The target is the IL-18 binding protein of Cervidpoxvirus.

Target sequence: MIKGILIFSIIYFTAVYGKNDCVKKRDLVIHVPTKQTEETILECRGTTYFKQYGYVYWIIGDNMLVNQADKNHYSENLQIPTKKTDCYNLPEAYLTLKNITEEMKHTKISCVLVDLKTPLKETIILQNIWDCFNTSSYSLP

Starting binder: SSEMIEKIEDFTENYLEMKEMLKEEAMARIQEVRENGGGEEEEEKIEEIIEEYLERLEHAYKGFMSMVMQVLENQ

A model of the two together, with the target as the first chain:
Amino acid sequence: MIKGILIFSIIYFTAVYGKNDCVKKRDLVIHVPTKQTEETILECRGTTYFKQYGYVYWIIGDNMLVNQADKNHYSENLQIPTKKTDCYNLPEAYLTLKNITEEMKHTKISCVLVDLKTPLKETIILQNIWDCFNTSSYSLP
Amino acid sequence: SSEMIEKIEDFTENYLEMKEMLKEEAMARIQEVRENGGGEEEEEKIEEIIEEYLERLEHAYKGFMSMVMQVLENQ
Repeated sequence: MIKGILIFSIIYFTAVYGKNDCVKKRDLVIHVPTKQTEETILECRGTTYFKQYGYVYWIIGDNMLVNQADKNHYSENLQIPTKKTDCYNLPEAYLTLKNITEEMKHTKISCVLVDLKTPLKETIILQNIWDCFNTSSYSLP
Repeated sequence: SSEMIEKIEDFTENYLEMKEMLKEEAMARIQEVRENGGGEEEEEKIEEIIEEYLERLEHAYKGFMSMVMQVLENQ
């Protein structure tokens, strides 16, 4: 009888508290295509445990929003509404690069995850990424 | 259009809620520093909290503006 009461208590606590098993994960990833194309699309994917709050957006250079940038070269498409799972909000943003110039290849491009904690920021320079792909198969002493 | 206005109103409400929660977190962190007796480093800790809060506000605004501009440009 006492053993049965303890078992019921354990099951009850597990049932009541088990729904809080979500890991408090926050993450940010930029995907850059391996080859430059006429219309190159960068993907930014965020993960946040704040289900009601979370965006990703792109920055050109140090502080310029895409809507302030040259529209002949830059456009942004945010996924609205954001995708959600049981544990996470998964915002996505796409940056389209057209008529890519040498200046653009050396310009910082950043994506930012904004939620209720310190923002996450990932920054790339296209020339560095594409140089890595162009030269990686090249030489072996 | 009424769909565009509703989306912008929803983004605005969410943005205003986020600002209030960021402010409340910053104020709670400052209060914790004061209650724990930060000593000679108390002012520096509070300054760091305020700088982080302002940075969070800046990014919250930029994210909000990016969403608003997408809705406006898709009209």

All structures here are computed, and every statement about binding is a prediction drawn from a modeled interface, not a measurement.

## Step 1: M67D

M67D is predicted to bind far more weakly than the starting design. Met67, on the binder's second helix, packs against the target's Tyr55, Leu78 and Ile80, whereas the variant cannot be placed with confidence. A short, charged side chain probably suits this hydrophobic patch poorly.

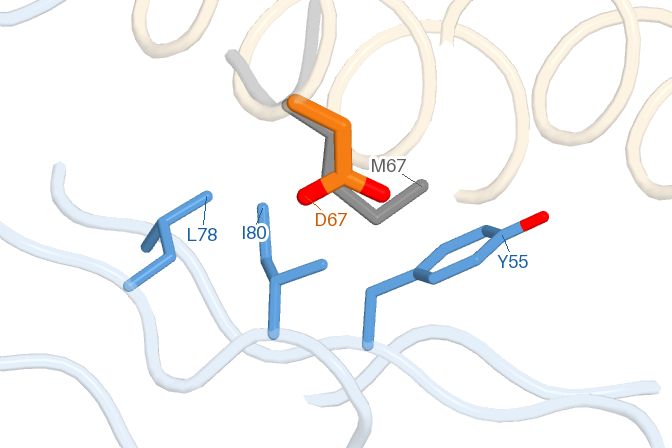
M67D overlaid on the parent's pose, with the old side chain gray, the new one orange and target Tyr55, Leu78 and Ile80 blue. Only one of the repeated predictions is pictured each time, with dashes for its possible hydrogen bonds; the description keeps to bonds found in a majority of the models.

## Step 2: Q70N/E73Q

Q70N/E73Q ranks level with the parent and is not kept. On the second helix, Gln70 hydrogen-bonds to target Asn77 and the Leu78 backbone; the shorter Asn70 bonds to the Glu76 backbone instead, still resting on Leu78. Gln73 gives up the salt bridge to target Lys71, while binder Ser66 gains contact with target Tyr57. These changes may offset one another.

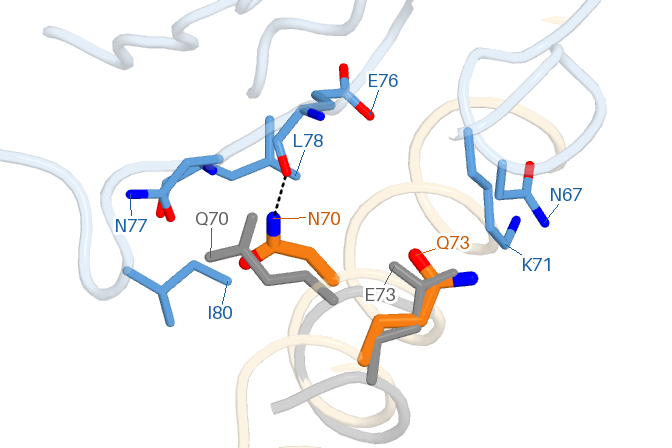
Q70N/E73Q near target Lys71, Glu76, Asn77 and Leu78.

## Step 3: E25R

E25R underperforms in silico. Glu25, on the first helix, forms a salt bridge with target Lys117, and the variant has no reliable pose. Repulsion between two positive side chains is a plausible cause.

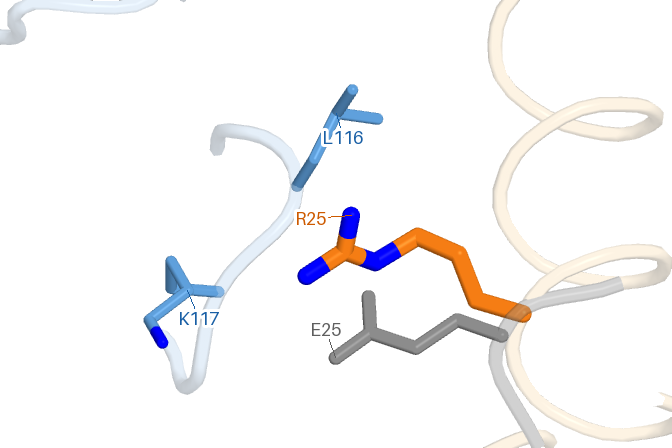
E25R beside target Leu116 and Lys117.

## Step 4: F11R/E17L

F11R/E17L ranks far worse. In the parent's first helix, Phe11 lies against target Ile80, and Glu17 packs on and hydrogen-bonds to target Tyr53. Arginine brings charge to a hydrophobic contact, and leucine cannot make the bond. The variant's placement is uncertain, and either substitution could be responsible.

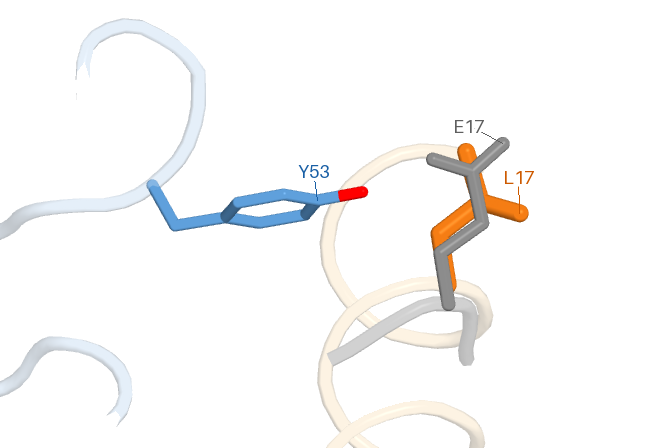
E17L beside target Tyr53.

## Step 5: R56K

R56K is predicted to bind more tightly and becomes the parent. Arg56, on the second helix, packs against target Lys117 and hydrogen-bonds to Thr118, whereas Lys56 only grazes the loop from Leu116 to Pro119. The contacts do not explain the gain.

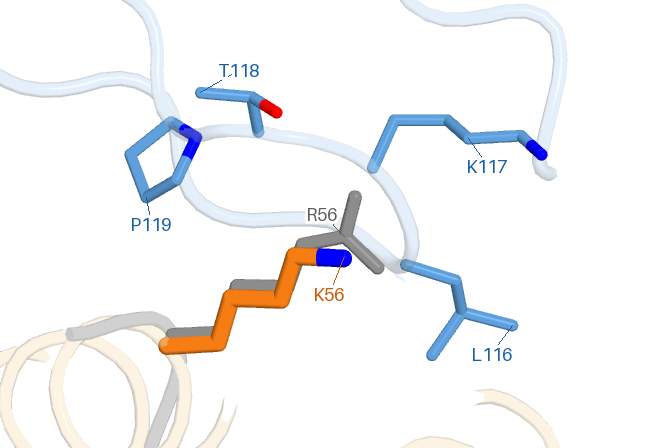
R56K at the target loop from Leu116 to Pro119.

## Step 6: Q70Y

Q70Y is expected to be a stronger binder and is carried forward. Tyr70 loses glutamine's bond to the target's Leu78 backbone but keeps one to Asn77, and its packing extends beyond those two residues to Glu76 and Ile80. The broad ring probably covers this partly hydrophobic surface better. Binder Lys56 also settles against target Lys117.

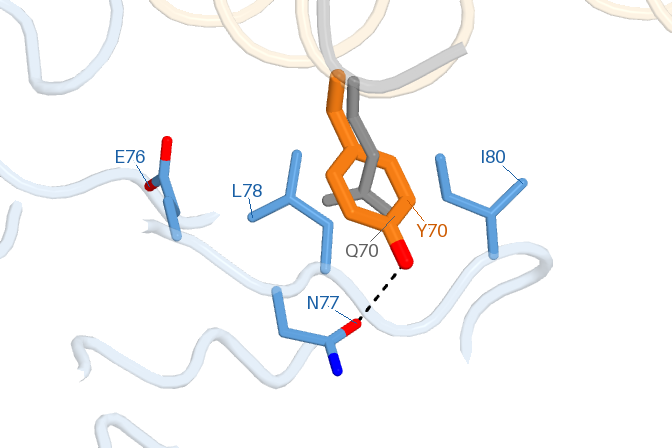
Q70Y against target Glu76, Asn77, Leu78 and Ile80.

## Step 7: F11Y

With F11Y, predicted binding is far weaker. Phe11 packs on target Ile80, and adding a single hydroxyl leaves the model without a dependable pose. The site may lack room for that group, or a partner to bond with it.

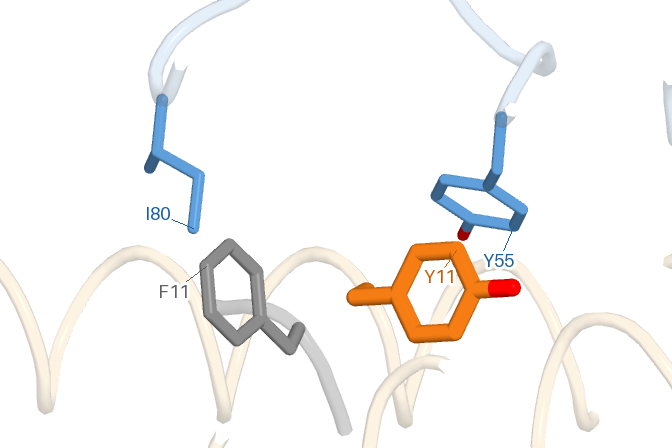
F11Y overlaid on the parent's pose, near target Tyr55 and Ile80.

## Step 8: G63A/M67R

G63A/M67R outperforms the parent in silico and replaces it. Gly63, on the second helix, hardly reaches target Tyr57, while Ala63 packs on both Tyr57 and Val114; alanine also favors helix formation. Arg67 loses methionine's contact with target Leu78 but stays on Tyr55, which binder Asn14 now packs against too. Unlike aspartate, arginine has a long aliphatic stem to lay along a ring. Neither substitution can be credited alone.

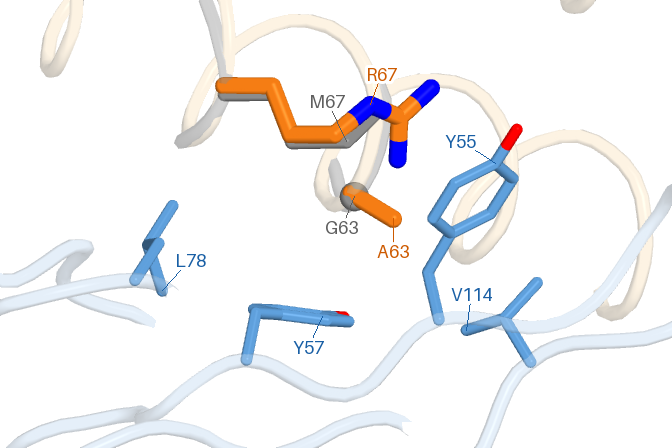
G63A/M67R among target Tyr55, Tyr57, Leu78 and Val114.

## Step 9: E17D/M18R

E17D/M18R is expected to be a much weaker binder. The shorter Asp17 loses its hold on target Tyr53. Its neighbor Met18 packs on target Tyr53, Tyr55, Asp115 and Leu116; Arg18 bonds to the Asp115 backbone but abandons Tyr55. Placing a charge among these largely hydrophobic residues may be costly, although the two effects are not separated. New hydrogen bonds from binder Lys62 and Ser66 do not compensate.

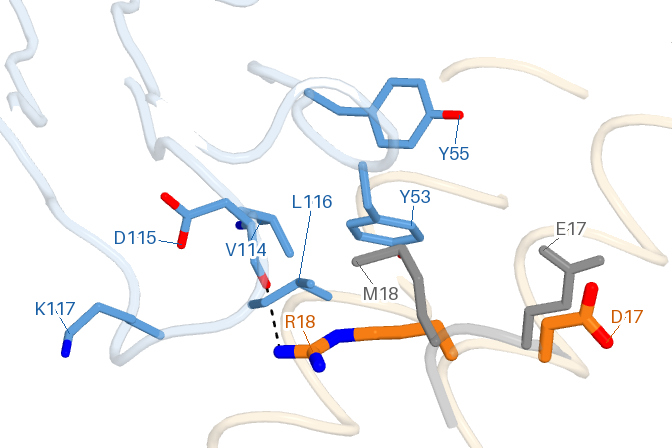
E17D/M18R near target Tyr53, Tyr55, Asp115 and Leu116.

## Step 10: E17D/Y70N

E17D/Y70N ranks worse. This time Asp17 preserves both the bond and the packing with target Tyr53, though binder Met18 shifts from target Tyr55 to Val114. Asn70 retains only contact with target Leu78 and a bond to the Glu76 backbone. Losing the ring's coverage is a likely cost, consistent with step 6, but Asp17 may contribute.

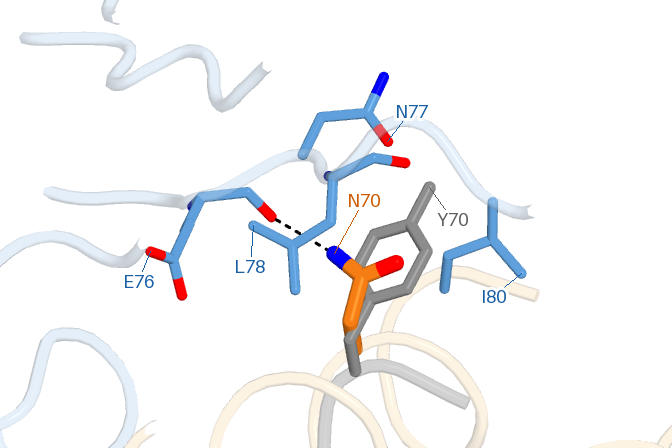
Y70N beside target Glu76, Asn77, Leu78 and Ile80.

## Step 11: A60L

A60L leaves predicted binding essentially unchanged, so the parent stands. On the second helix, Leu60 packs on target Val114, which alanine only brushes. However, binder His59 loses its own contact with Val114, and Glu17 its packing on target Tyr53, suggesting that contacts are exchanged more than added.

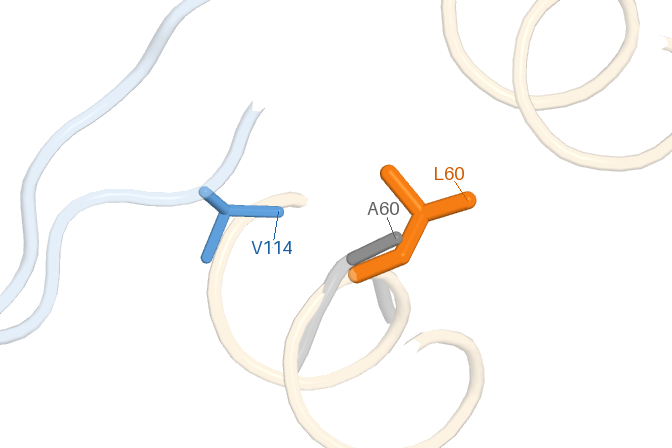
A60L next to target Val114.

## Step 12: M69Y

M69Y ranks about the same and is set aside. Met69, late in the second helix, touches target Asn67, and tyrosine reaches Leu65 as well. The added contact appears to be worth little.

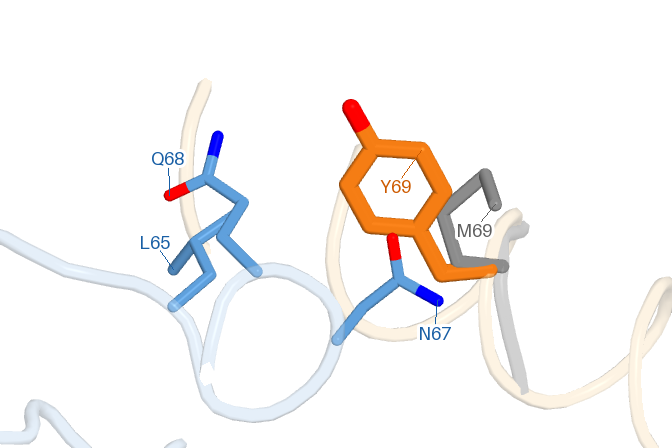
M69Y near target Leu65, Asn67 and Gln68.

## Step 13: E25D

E25D is predicted to bind much as the parent does and is not retained. Glu25 by now only skims target Leu116 and Lys117, and Asp25 makes no lasting contact. Together with step 3, this suggests that avoiding positive charge here matters more than forming a salt bridge.

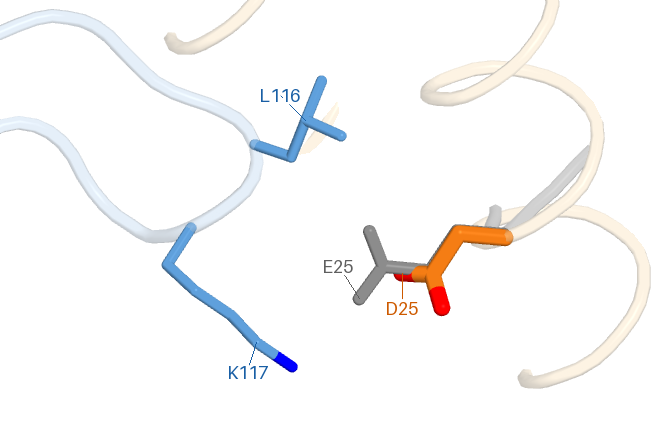
E25D near target Leu116 and Lys117.

## Step 14: A63D

A63D is expected to be a weaker binder. Asp63 keeps alanine's contacts with target Tyr57 and Val114 and adds Tyr55, while binder His59 loses Val114. Burying a carboxylate among these side chains probably costs more than the extra contact returns.

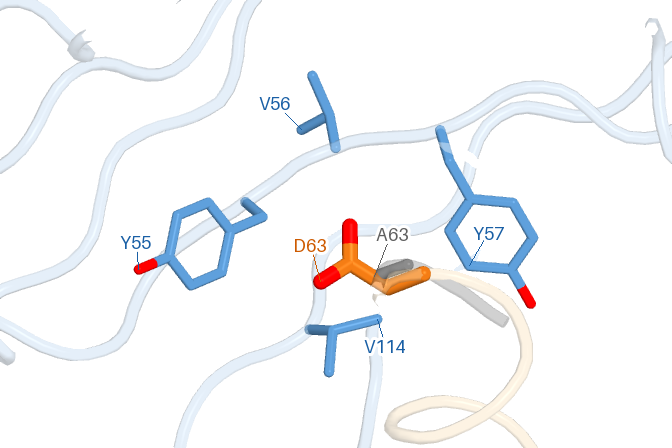
A63D among target Tyr55, Tyr57 and Val114.

## Step 15: K7Q

K7Q makes no appreciable difference to the ranking, and the parent remains. Lys7, early in the first helix, has no persistent contact with the target, and Gln7 merely brushes target Ile80. The position seems peripheral.

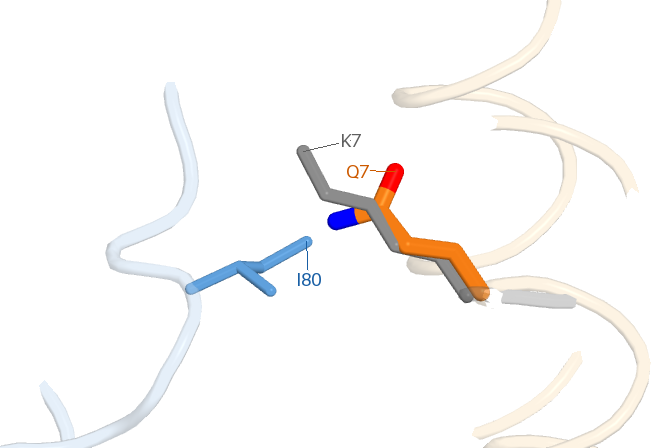
K7Q near target Ile80.

## Step 16: F11W/H59D

F11W/H59D underperforms by a wide margin in silico. Trp11 still packs on target Ile80. On the second helix, Asp59 keeps histidine's bond to target Tyr57 and its packing on Val114 and Pro119, but loses Val112. A bulkier ring at position 11 or a charge on the hydrophobic surface under position 59 could each be the cause.

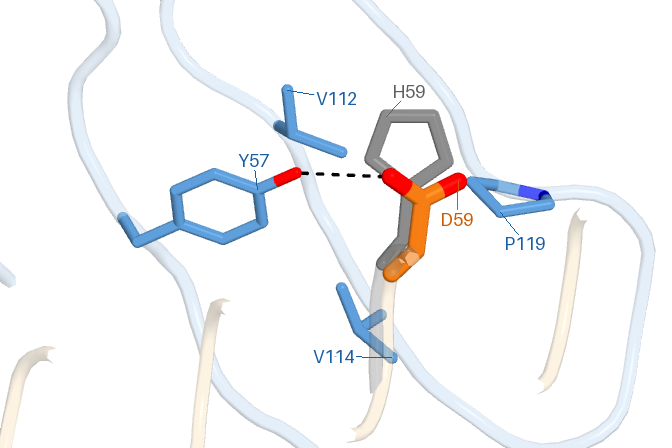
H59D against target Tyr57, Val112, Val114 and Pro119.

## Step 17: N14Y

N14Y is predicted to bind more weakly. Asn14, on the first helix, hydrogen-bonds to target Tyr55 and the Gln52 backbone. Tyr14 still packs on Tyr53 and Tyr55 but trades those bonds for one to the Gly54 backbone. Binder Met18, Lys56 and Lys62 each lose a contact while others form, suggesting that the large ring disturbs the overall fit.

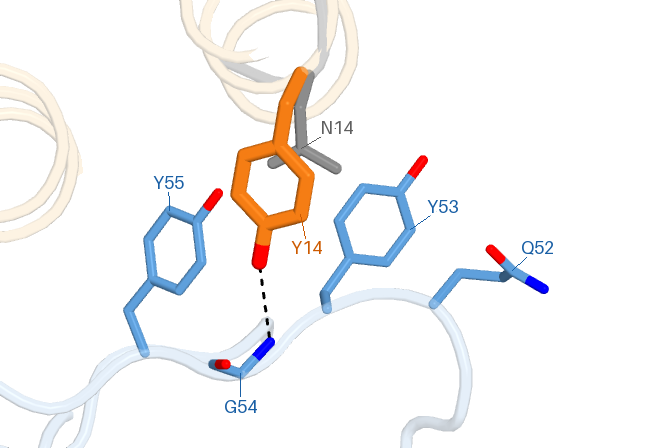
N14Y beside target Gln52, Tyr53, Gly54 and Tyr55.

## Step 18: M21A/K62F

M21A/K62F ranks worse than the parent. On the first helix, Ala21 keeps methionine's contact with target Leu116 but cannot reach Tyr53. Binder Glu17 also loses its bond to Tyr53, and Asn14 and Met18 their packing on target Tyr55. On the second helix, Phe62 covers target Tyr57 and Leu65 as lysine does. The contacts point toward a loosened first helix, though neither substitution is tested alone.

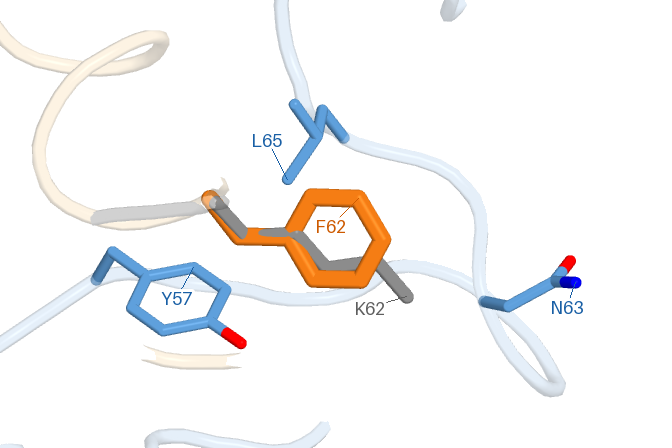
K62F near target Tyr57, Asn63 and Leu65.

## Step 19: R67A

R67A is expected to be a far weaker binder. Arg67 lies against target Tyr55, whereas Ala67 leaves that ring and scarcely reaches Leu78. With both aspartate and alanine faring badly, the position appears to need a long side chain.

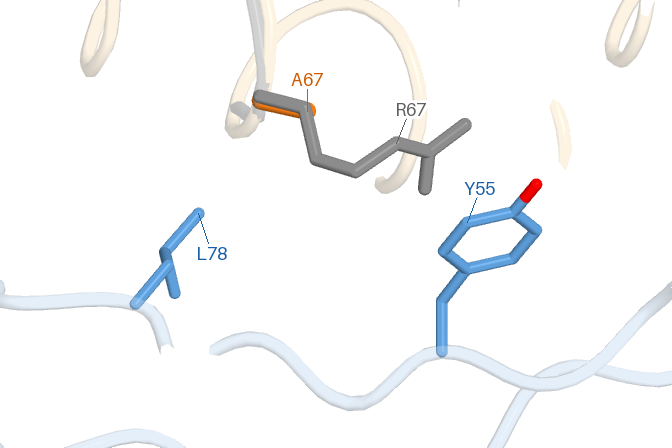
R67A near target Tyr55 and Leu78.

## The resulting design

The best design is the one from step 8, which carries R56K/G63A/M67R/Q70Y. It ranks far better than the start, and its interface is predicted with confidence.

Final binder: SSEMIEKIEDFTENYLEMKEMLKEEAMARIQEVRENGGGEEEEEKIEEIIEEYLEKLEHAYKAFMSRVMYVLENQ

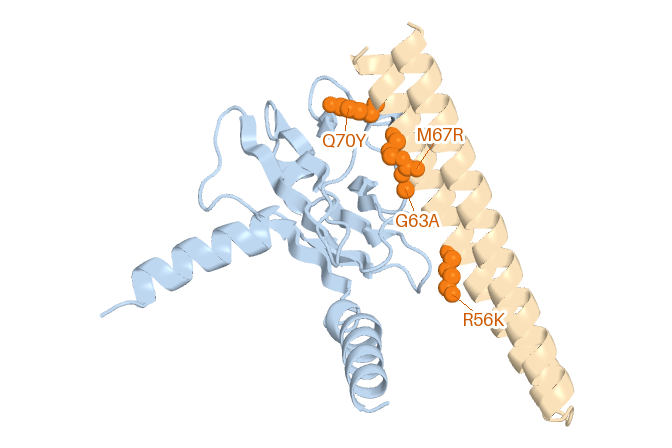
The final complex, with the target pale blue, the binder pale orange and the substituted side chains as orange spheres.

## What the predictions favor

The modeled interface centers on the target's Tyr53, Tyr55 and Tyr57, flanked by Leu78 and Ile80 and by the stretch from Val112 to Pro119. On the binder's first helix, the predictions favor phenylalanine at 11 against Ile80 and a small hydrogen-bonding asparagine at 14. Glu17, Met18 and Met21 surround target Tyr53 and are best retained, although they were changed only in pairs with other substitutions.

On the second helix, they favor lysine over arginine at 56, a small nonpolar residue at 63, a long side chain at 67 to lie on target Tyr55, and tyrosine at 70 to span target Glu76 to Ile80. His59 also seems worth keeping, again on paired evidence.

The predictions disfavor aspartate on the hydrophobic surfaces facing positions 63 and 67, alanine at 67, tyrosine at 11 or 14, and arginine at 25 near target Lys117. The substitutions tried at 7, 60 and 69 bring no predicted gain, even where they add contact.